Researcher: The target is HipA N-terminal subdomain 1 domain-containing protein.

Target sequence: MSRKGKVFNQGVLAGLLEESEEGYIFQYDSDYLARSGSRPICLTMPKQKEPYVSEHLFPFFHGLLAEGVTKDLQCRDLKIDENDHFGRLLKTANFDIIGSVTVEEGLSL

Starting minibinder sequence: QSPRERRRETRRKAKLLIKDYRRNAVELLERVRGKSAEERQFILDLIRQAFRRQARFFLEDEHAPPAEIRRLVNMI

Co-folded model of the target and the binder:
């Protein structure tokens, strides 16, 4: 059983982020790759057909997570284990205040 | 890949993160043009801190020495 997050860039579906037993996978959306003007979600993850694979949540996404008091309040209010970084991402990164990328829980694509 | 080559690649990617931060900060300034100076500074600090976290996590995943992590993150 895996958990998935839809990753949007400026409101456009850019890819799918998946957590599994083996780690994390980020796959750019094929339509997004075909868009001539689309930019990568970050410069360290350029556009490519092949998925990105990591044992750890990719630093770009990890950096979207709040720290300090905000983290404590979010995790308490949403009843999330603060060490469940992917769960926090799905619950808290669905609103773009900081950058252009958001993450929504992706039960259906 | 030698340790020296690995460290060079890690530094190169860290510089990409700094470039990414700078680009996003410029774009953010355009999006918040209508806000007060205080509001703009607050929002810019939020994005700066997000990019500092991203850089820290990247360098930790690369097993960079703590002193190097502090140095590179402080460039953001």
């Amino acid at each position: 059983m895996s958990r998935k997050g839809k990753v949007f860039n400026q409101g456009v579906l850019a890819g799918l982020l998946e957590e599994s037993e083996e780690g994390y996978i980020f796959q750019y959306d094929s339509d997004y790759l075909a868009r001539s003007g689309s930019r990568p979600i970050c410069l360290t993850m350029p556009k490519q057909k092949e998925p990105y694979v990591s044992e750890h949540l990719f630093p770009f996404f990890h950096g979207l997570l709040a720290e300090g008091v905000t983290k404590d309040l979010q995790c308490r209010d949403l009843k999330i284990d603060e060490n469940d970084h992917f769960g926090r991402l799905l619950k808290t990164a669905n609103f773009d205040i900081i950058g252009s990328v958001t993450v929504e829980e992706g039960l259906s694509l | 890949q030698s340790p020296r080559e690995r460290r060079r690649e890690t530094r190169r990617k860290a510089k990409l993160l700094i470039k990414d931060y700078r680009r996003n900060a410029v774009e953010l300034l355009e999006r918040v043009r209508g806000k007060s100076a205080e509001e703009r500074q607050f929002i810019l600090d939020l994005i700066r801190q997000a990019f500092r976290r991203q850089a820290r996590f990247f360098l930790e995943d690369e097993h960079a020495p703590p002193a190097e992590i502090r140095r590179l993150v402080n460039m953001i």

Modeller: Every structure and binding outcome here is a computed prediction, not a measurement.

Researcher: Is the R23P variant predicted to bind the target less well than the starting sequence?

Modeller: Yes, far less well. In binder helix 1, R23 sits near the similarly charged target R39. Proline removes that charge, but the variant cannot be placed reliably on the target. Proline lacks the backbone amide hydrogen a helix needs, so it probably distorts helix 1. The starting design remains the parent sequence.

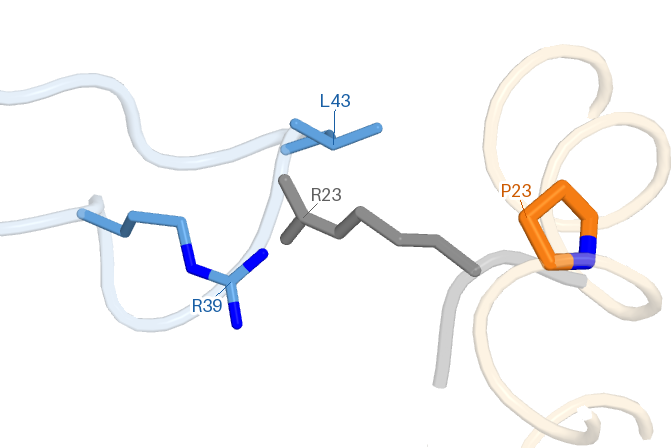
R23P laid onto the earlier design's pose, with the old side chain gray, the new one orange, and target R39 and L43 blue. Each close-up shows one of several predicted models, with close polar atoms joined by dashes; the text counts only contacts that most of the models share.

Researcher: Does the A50R variant lose predicted affinity for the target?

Modeller: No, it gains a great deal. In binder helix 2, A50 touches only target I98. Arginine keeps that contact, reaches target G63 and L64, and forms a salt bridge with D96. Its long stem and charged tip appear to suit a nonpolar patch beside an acid. Binder L28 also meets target I98, while binder L17 leaves target T44. This becomes the parent sequence.

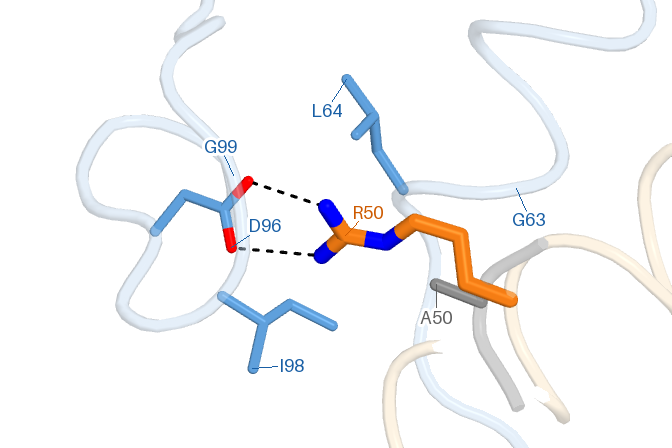
A50R with target G63, L64, D96, I98 and G99.

Researcher: True or false: the L28I+L46Q+F58V+D61P variant is predicted to bind less tightly than the parent sequence.

Modeller: True, much less tightly. Binder positions 28 and 46 still touch target I98, and 58 still touches target P59, but position 61 loses its contact with target H56. Proline may disturb helix 2, and valine offers less surface than phenylalanine, though no single substitution can be blamed. None is kept.

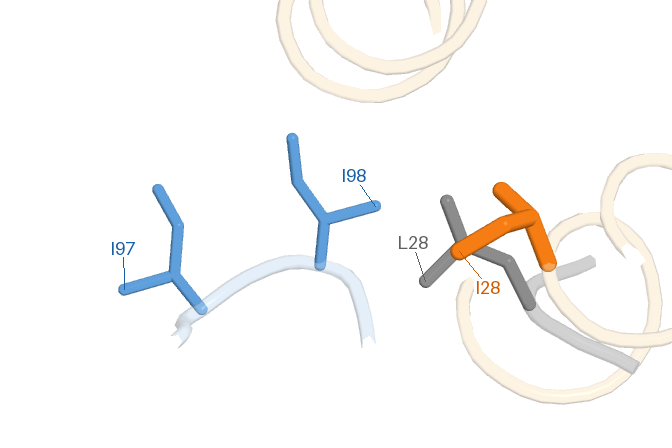
L28I with target I97 and I98.

Researcher: Could L46N cost the binder some of its modelled grip?

Modeller: No, the predicted grip stays about as before. Asparagine lies against target I98 as leucine does, suggesting that this helix 2 position does not require a hydrophobic side chain. Target G63 loses contact with binder R50 and gains it with binder F57. The parent sequence keeps L46.

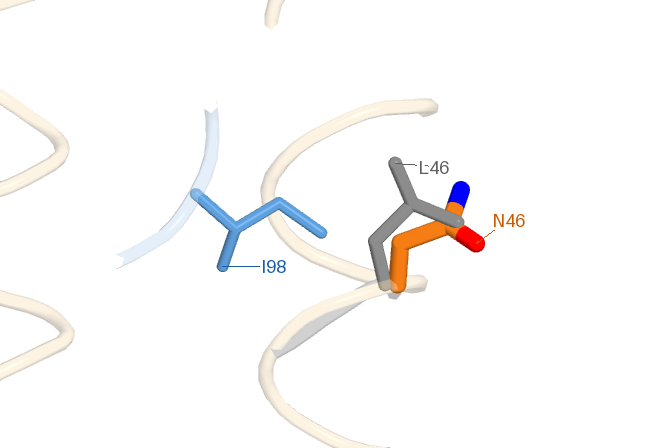
L46N beside target I98.

Researcher: Say R23D goes into the binder. Gain, loss, or no real change in predicted binding?

Modeller: No real change. Binder R23 rests against target L43, close to the positive target R39. Aspartate removes the like-charge pairing but only grazes that leucine. The effects may cancel, or both may be minor. Either reading suggests that proline's cost here comes from the backbone. R23 stays.

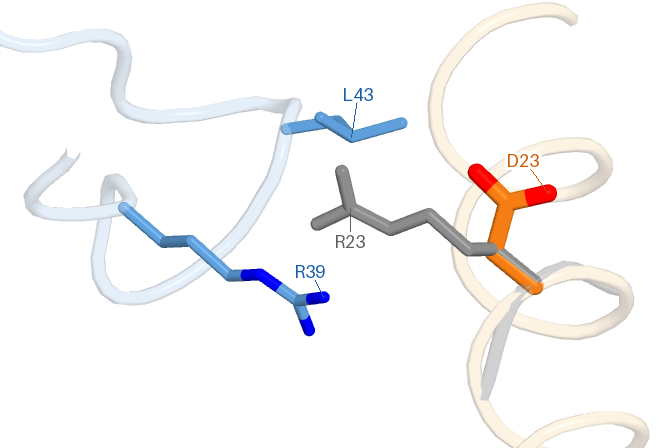
R23D with target R39 and L43.

Researcher: With Q54E, would the binder be expected to hold the target more firmly?

Modeller: No, less firmly. Q54, in binder helix 2, lies against target P59 and F60, and so does glutamate. The contacts alone don't explain the loss, but partly burying a charge against those nonpolar rings is plausibly costly. Q54 stays.

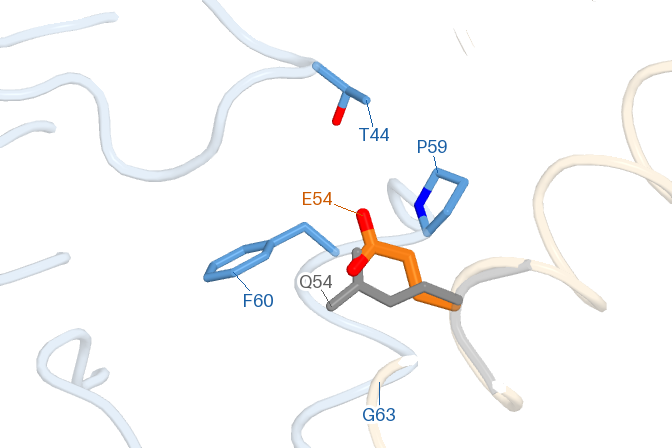
Q54E with target T44, P59, F60 and G63.

Researcher: Is the K19I+E27D+L46K+R53A variant predicted to bind less well than the parent sequence?

Modeller: Yes, less well. Binder R53 in helix 2 hydrogen-bonds to the backbone of target G63 and L65 and forms a salt bridge with E67, whereas alanine merely brushes E67. In helix 1, shortening E27 to aspartate loses the salt bridge to target R39. Binder positions 19 and 46 still touch target L43 and I98, respectively. The missing polar contacts are a likely cause, although their shares cannot be separated. The parent sequence is unchanged.

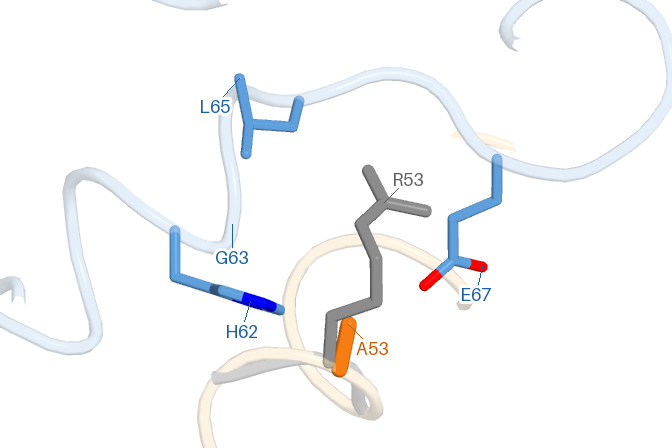
R53A with target H62, G63, L65 and E67.

Researcher: Does the L28Y+I47A+R50V+R53S variant lose computed affinity?

Modeller: Yes, a great deal is lost. Binder V50 keeps target L64 and I98 but gives up G63 and the D96 salt bridge, and binder A47 scarcely reaches I98. Binder S53 hydrogen-bonds to target E67, without arginine's salt bridge or backbone bonds. Binder D20 also leaves target C42, and binder Q54 leaves target P59.

There are gains too. Binder Y28 bonds to the target G99 backbone, and binder L17 regains target T44. Binder R31 moves its backbone bond from target I98 to G99 and pairs with D96. These apparently cannot offset the shortened side chains in helix 2, though no substitution is isolated. None is carried forward.

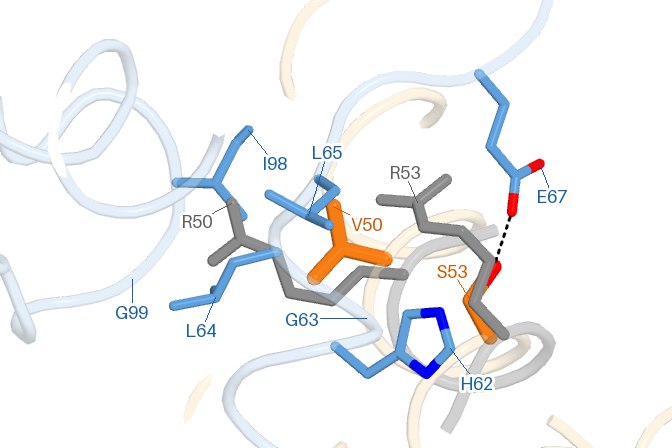
R50V+R53S with target H62, G63, L64, L65, E67, I98 and G99.

Researcher: True or false: the Q54R variant is modelled as binding less tightly than the parent sequence.

Modeller: True, less tightly. Arginine touches target P59 and F60 just as glutamine does. Since either charge lowers predicted binding, this patch seems to prefer a neutral partner. The binder keeps Q54.

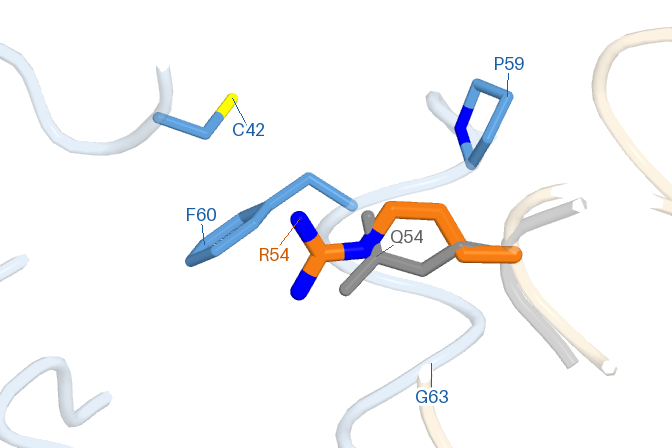
Q54R with target C42, P59, F60 and G63.

Researcher: Could D20K cost the binder some of its predicted grip?

Modeller: Yes, the modelled grip loosens sharply. D20, in binder helix 1, nestles against target C42 and L43 and hydrogen-bonds to that leucine's backbone. Lysine is longer, oppositely charged and unable to accept such a bond, which may explain the loss. The variant has no trustworthy bound arrangement, so its contacts are unknown. D20 stays.

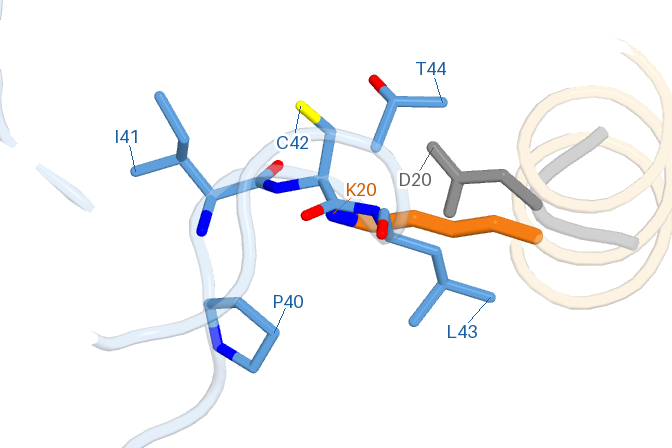
D20K laid onto the earlier design's pose, with target P40, I41, C42, L43 and T44.

Researcher: Say the binder carries L46V. Gain, loss, or no real change in computed binding?

Modeller: Loss. Valine still touches target I98, so the contacts offer no explanation. Because asparagine is tolerated here, reduced hydrophobic surface is an unlikely cause. Valine's branching next to the backbone may fit this helical site poorly. L46 stays.

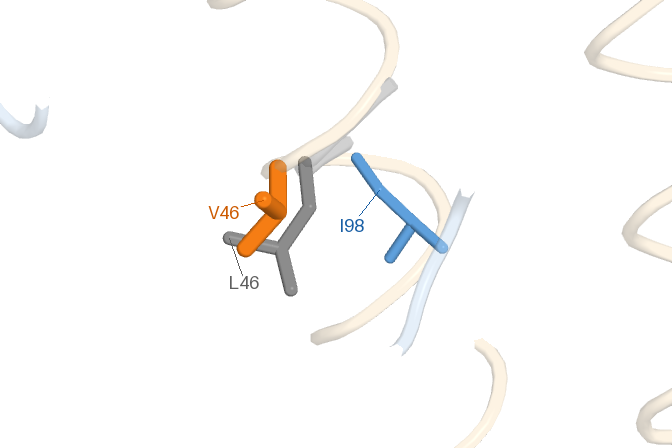
L46V beside target I98.

Researcher: Would L28F give the binder a firmer predicted hold?

Modeller: No, a far weaker one. L28 in binder helix 1 leans on target I98, while phenylalanine finds no stable contact, and binder R50 slips off target G63. The rigid ring may not fit where leucine does. The isoleucine and tyrosine variants carry other substitutions, so they cannot test that idea. L28 stays.

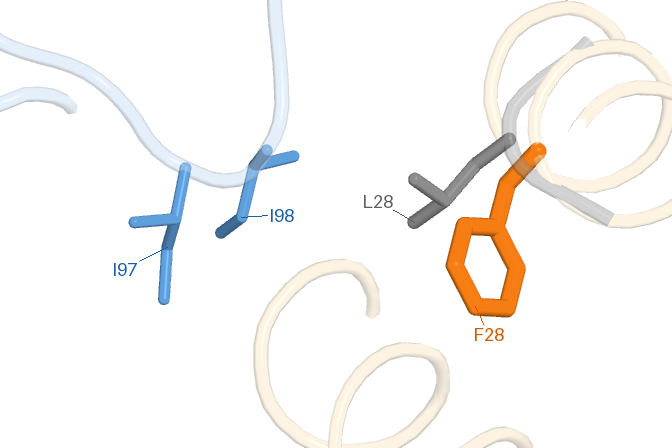
L28F with target I97 and I98.

Researcher: Is the R31Q variant expected to bind less well than the parent sequence?

Modeller: No, about as well. R31 in binder helix 1 hydrogen-bonds to the backbone of target I98, and glutamine makes no lasting contact. That bond seems to add little, perhaps because water can replace it. The parent sequence retains R31.

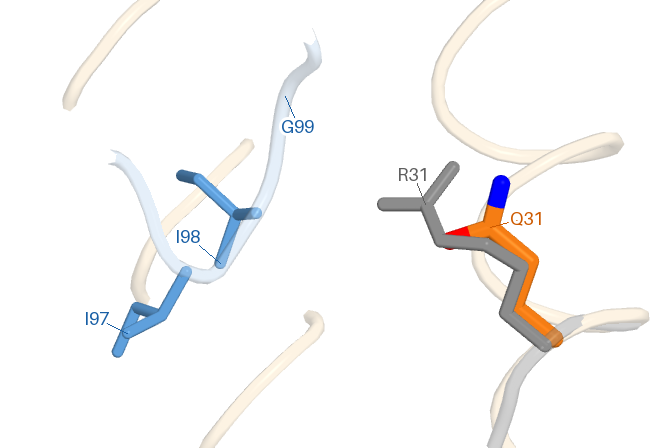
R31Q with target I97, I98 and G99.

Researcher: Does the R31W variant lose predicted affinity?

Modeller: Yes, it does. Tryptophan gives up the same bond and only skims target I97. Binder R50 also loses target G63, and binder Q54 loses target P59. Since glutamine drops the bond without penalty, the likelier cause is the bulky ring shifting how the binder sits. This substitution is not kept.

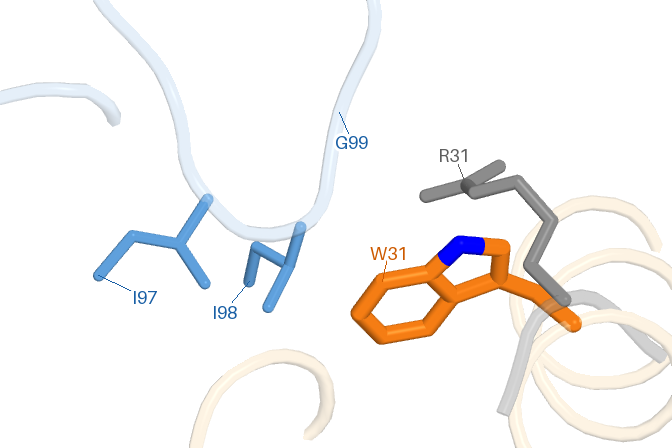
R31W with target I97, I98 and G99.

Researcher: True or false: the F58M variant is predicted to bind less tightly than the parent sequence.

Modeller: False; predicted binding is roughly equal. Both side chains reach from binder helix 2 to target P59, so a sizeable nonpolar group seems sufficient, aromatic or not. F58 stays.

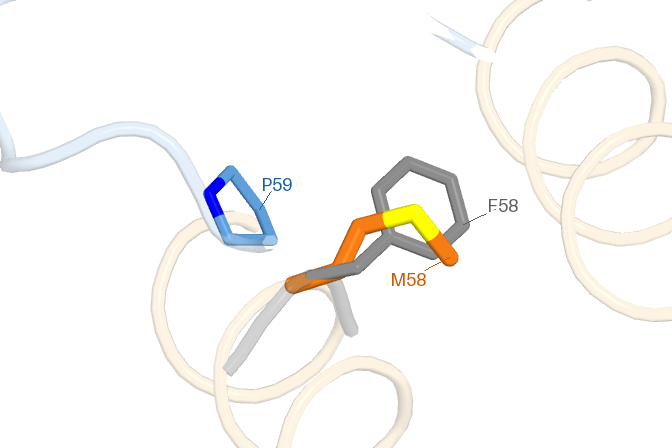
F58M beside target P59.

Researcher: Could D61Q cost the binder some of its modelled grip?

Modeller: No, the predicted grip tightens. D61 in binder helix 2 touches target H56. Glutamine keeps that contact and adds a hydrogen bond to the backbone of target L57, probably helped by its longer reach and an amide that can donate such bonds. D61Q joins A50R in the parent sequence.

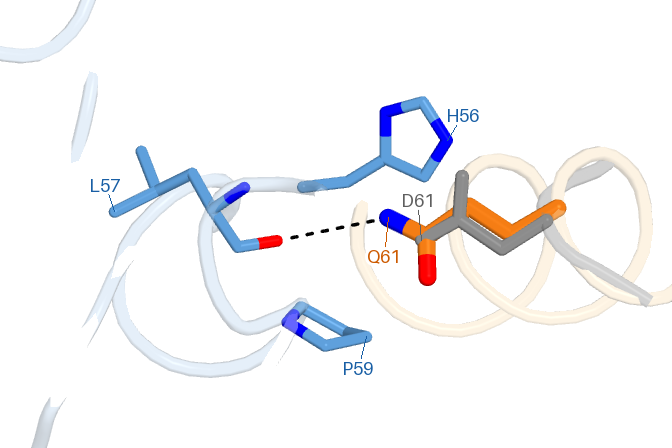
D61Q with target H56, L57 and P59.

Researcher: Say K15Y+L17I+I43L+I47L goes into the binder. Gain, loss, or no real change in predicted binding?

Modeller: Gain. In helix 2, binder position 43 goes from no consistent contact to lying against target I97 and I98, and binder position 47 stays on I98. In helix 1, position 15 remains without a stable partner and 17 still only grazes target T44. Binder L16 now meets T44, while binder R53 loses its salt bridge to target E67. Fuller coverage of the target's isoleucines is a plausible reason, but credit belongs to the set. All four are kept.

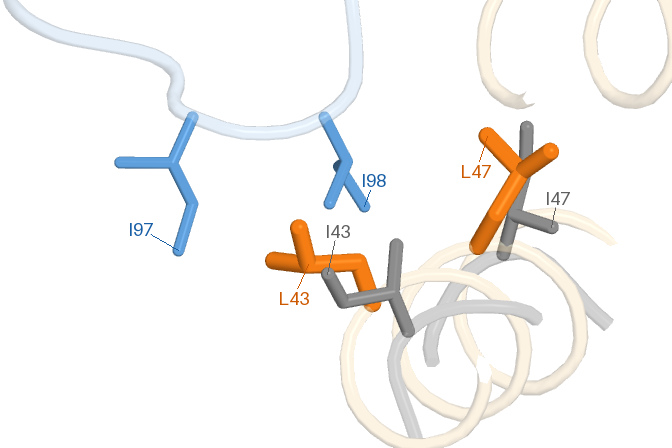
I43L+I47L with target I97 and I98.

Researcher: Which design ranks highest overall?

Modeller: The one carrying K15Y+L17I+I43L+I47L+A50R+D61Q. It is predicted to bind far better than the start, with a confidently modelled interface.

Its sequence is: QSPRERRRETRRKAYLIIKDYRRNAVELLERVRGKSAEERQFLLDLLRQRFRRQARFFLEQEHAPPAEIRRLVNMI

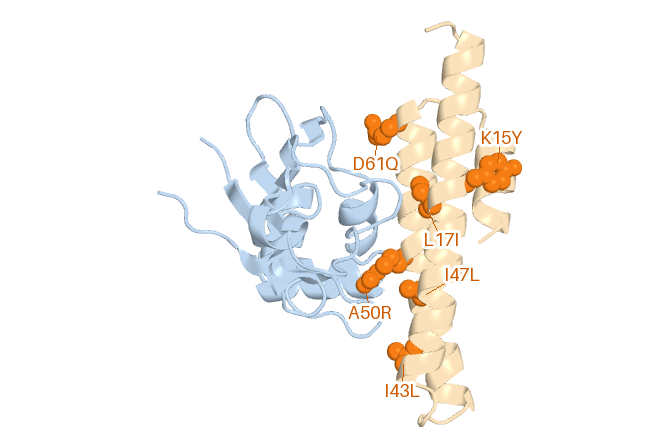
The whole final complex, with the target pale blue, the binder pale orange, and side chains that differ from the start as orange spheres.

Researcher: What does this target want from a binder?

Modeller: The predictions favor aliphatic side chains around target I98, supplied by binder leucines 28, 43, 46 and 47. Beside them, arginine at binder position 50 reaches target L64 and pairs with D96, giving the largest predicted gain from one substitution.

They also favor polar groups that reach the target's backbone: binder D20 at target L43, and probably binder R53 at target G63 and L65, though R53 changes only alongside other substitutions. The same caution applies to binder E27 pairing with target R39. Glutamine is preferred to aspartate at binder position 61, where its hydrogen bond in the final complex goes to target H56. Against target P59, the binder does best with neutral Q54 and a large nonpolar residue at 58.

Binder positions 23, 31 and 46 tolerate some polar replacements. The predictions argue against proline at 23, lysine at 20, either charge at 54, valine at 46, phenylalanine at 28 and tryptophan at 31.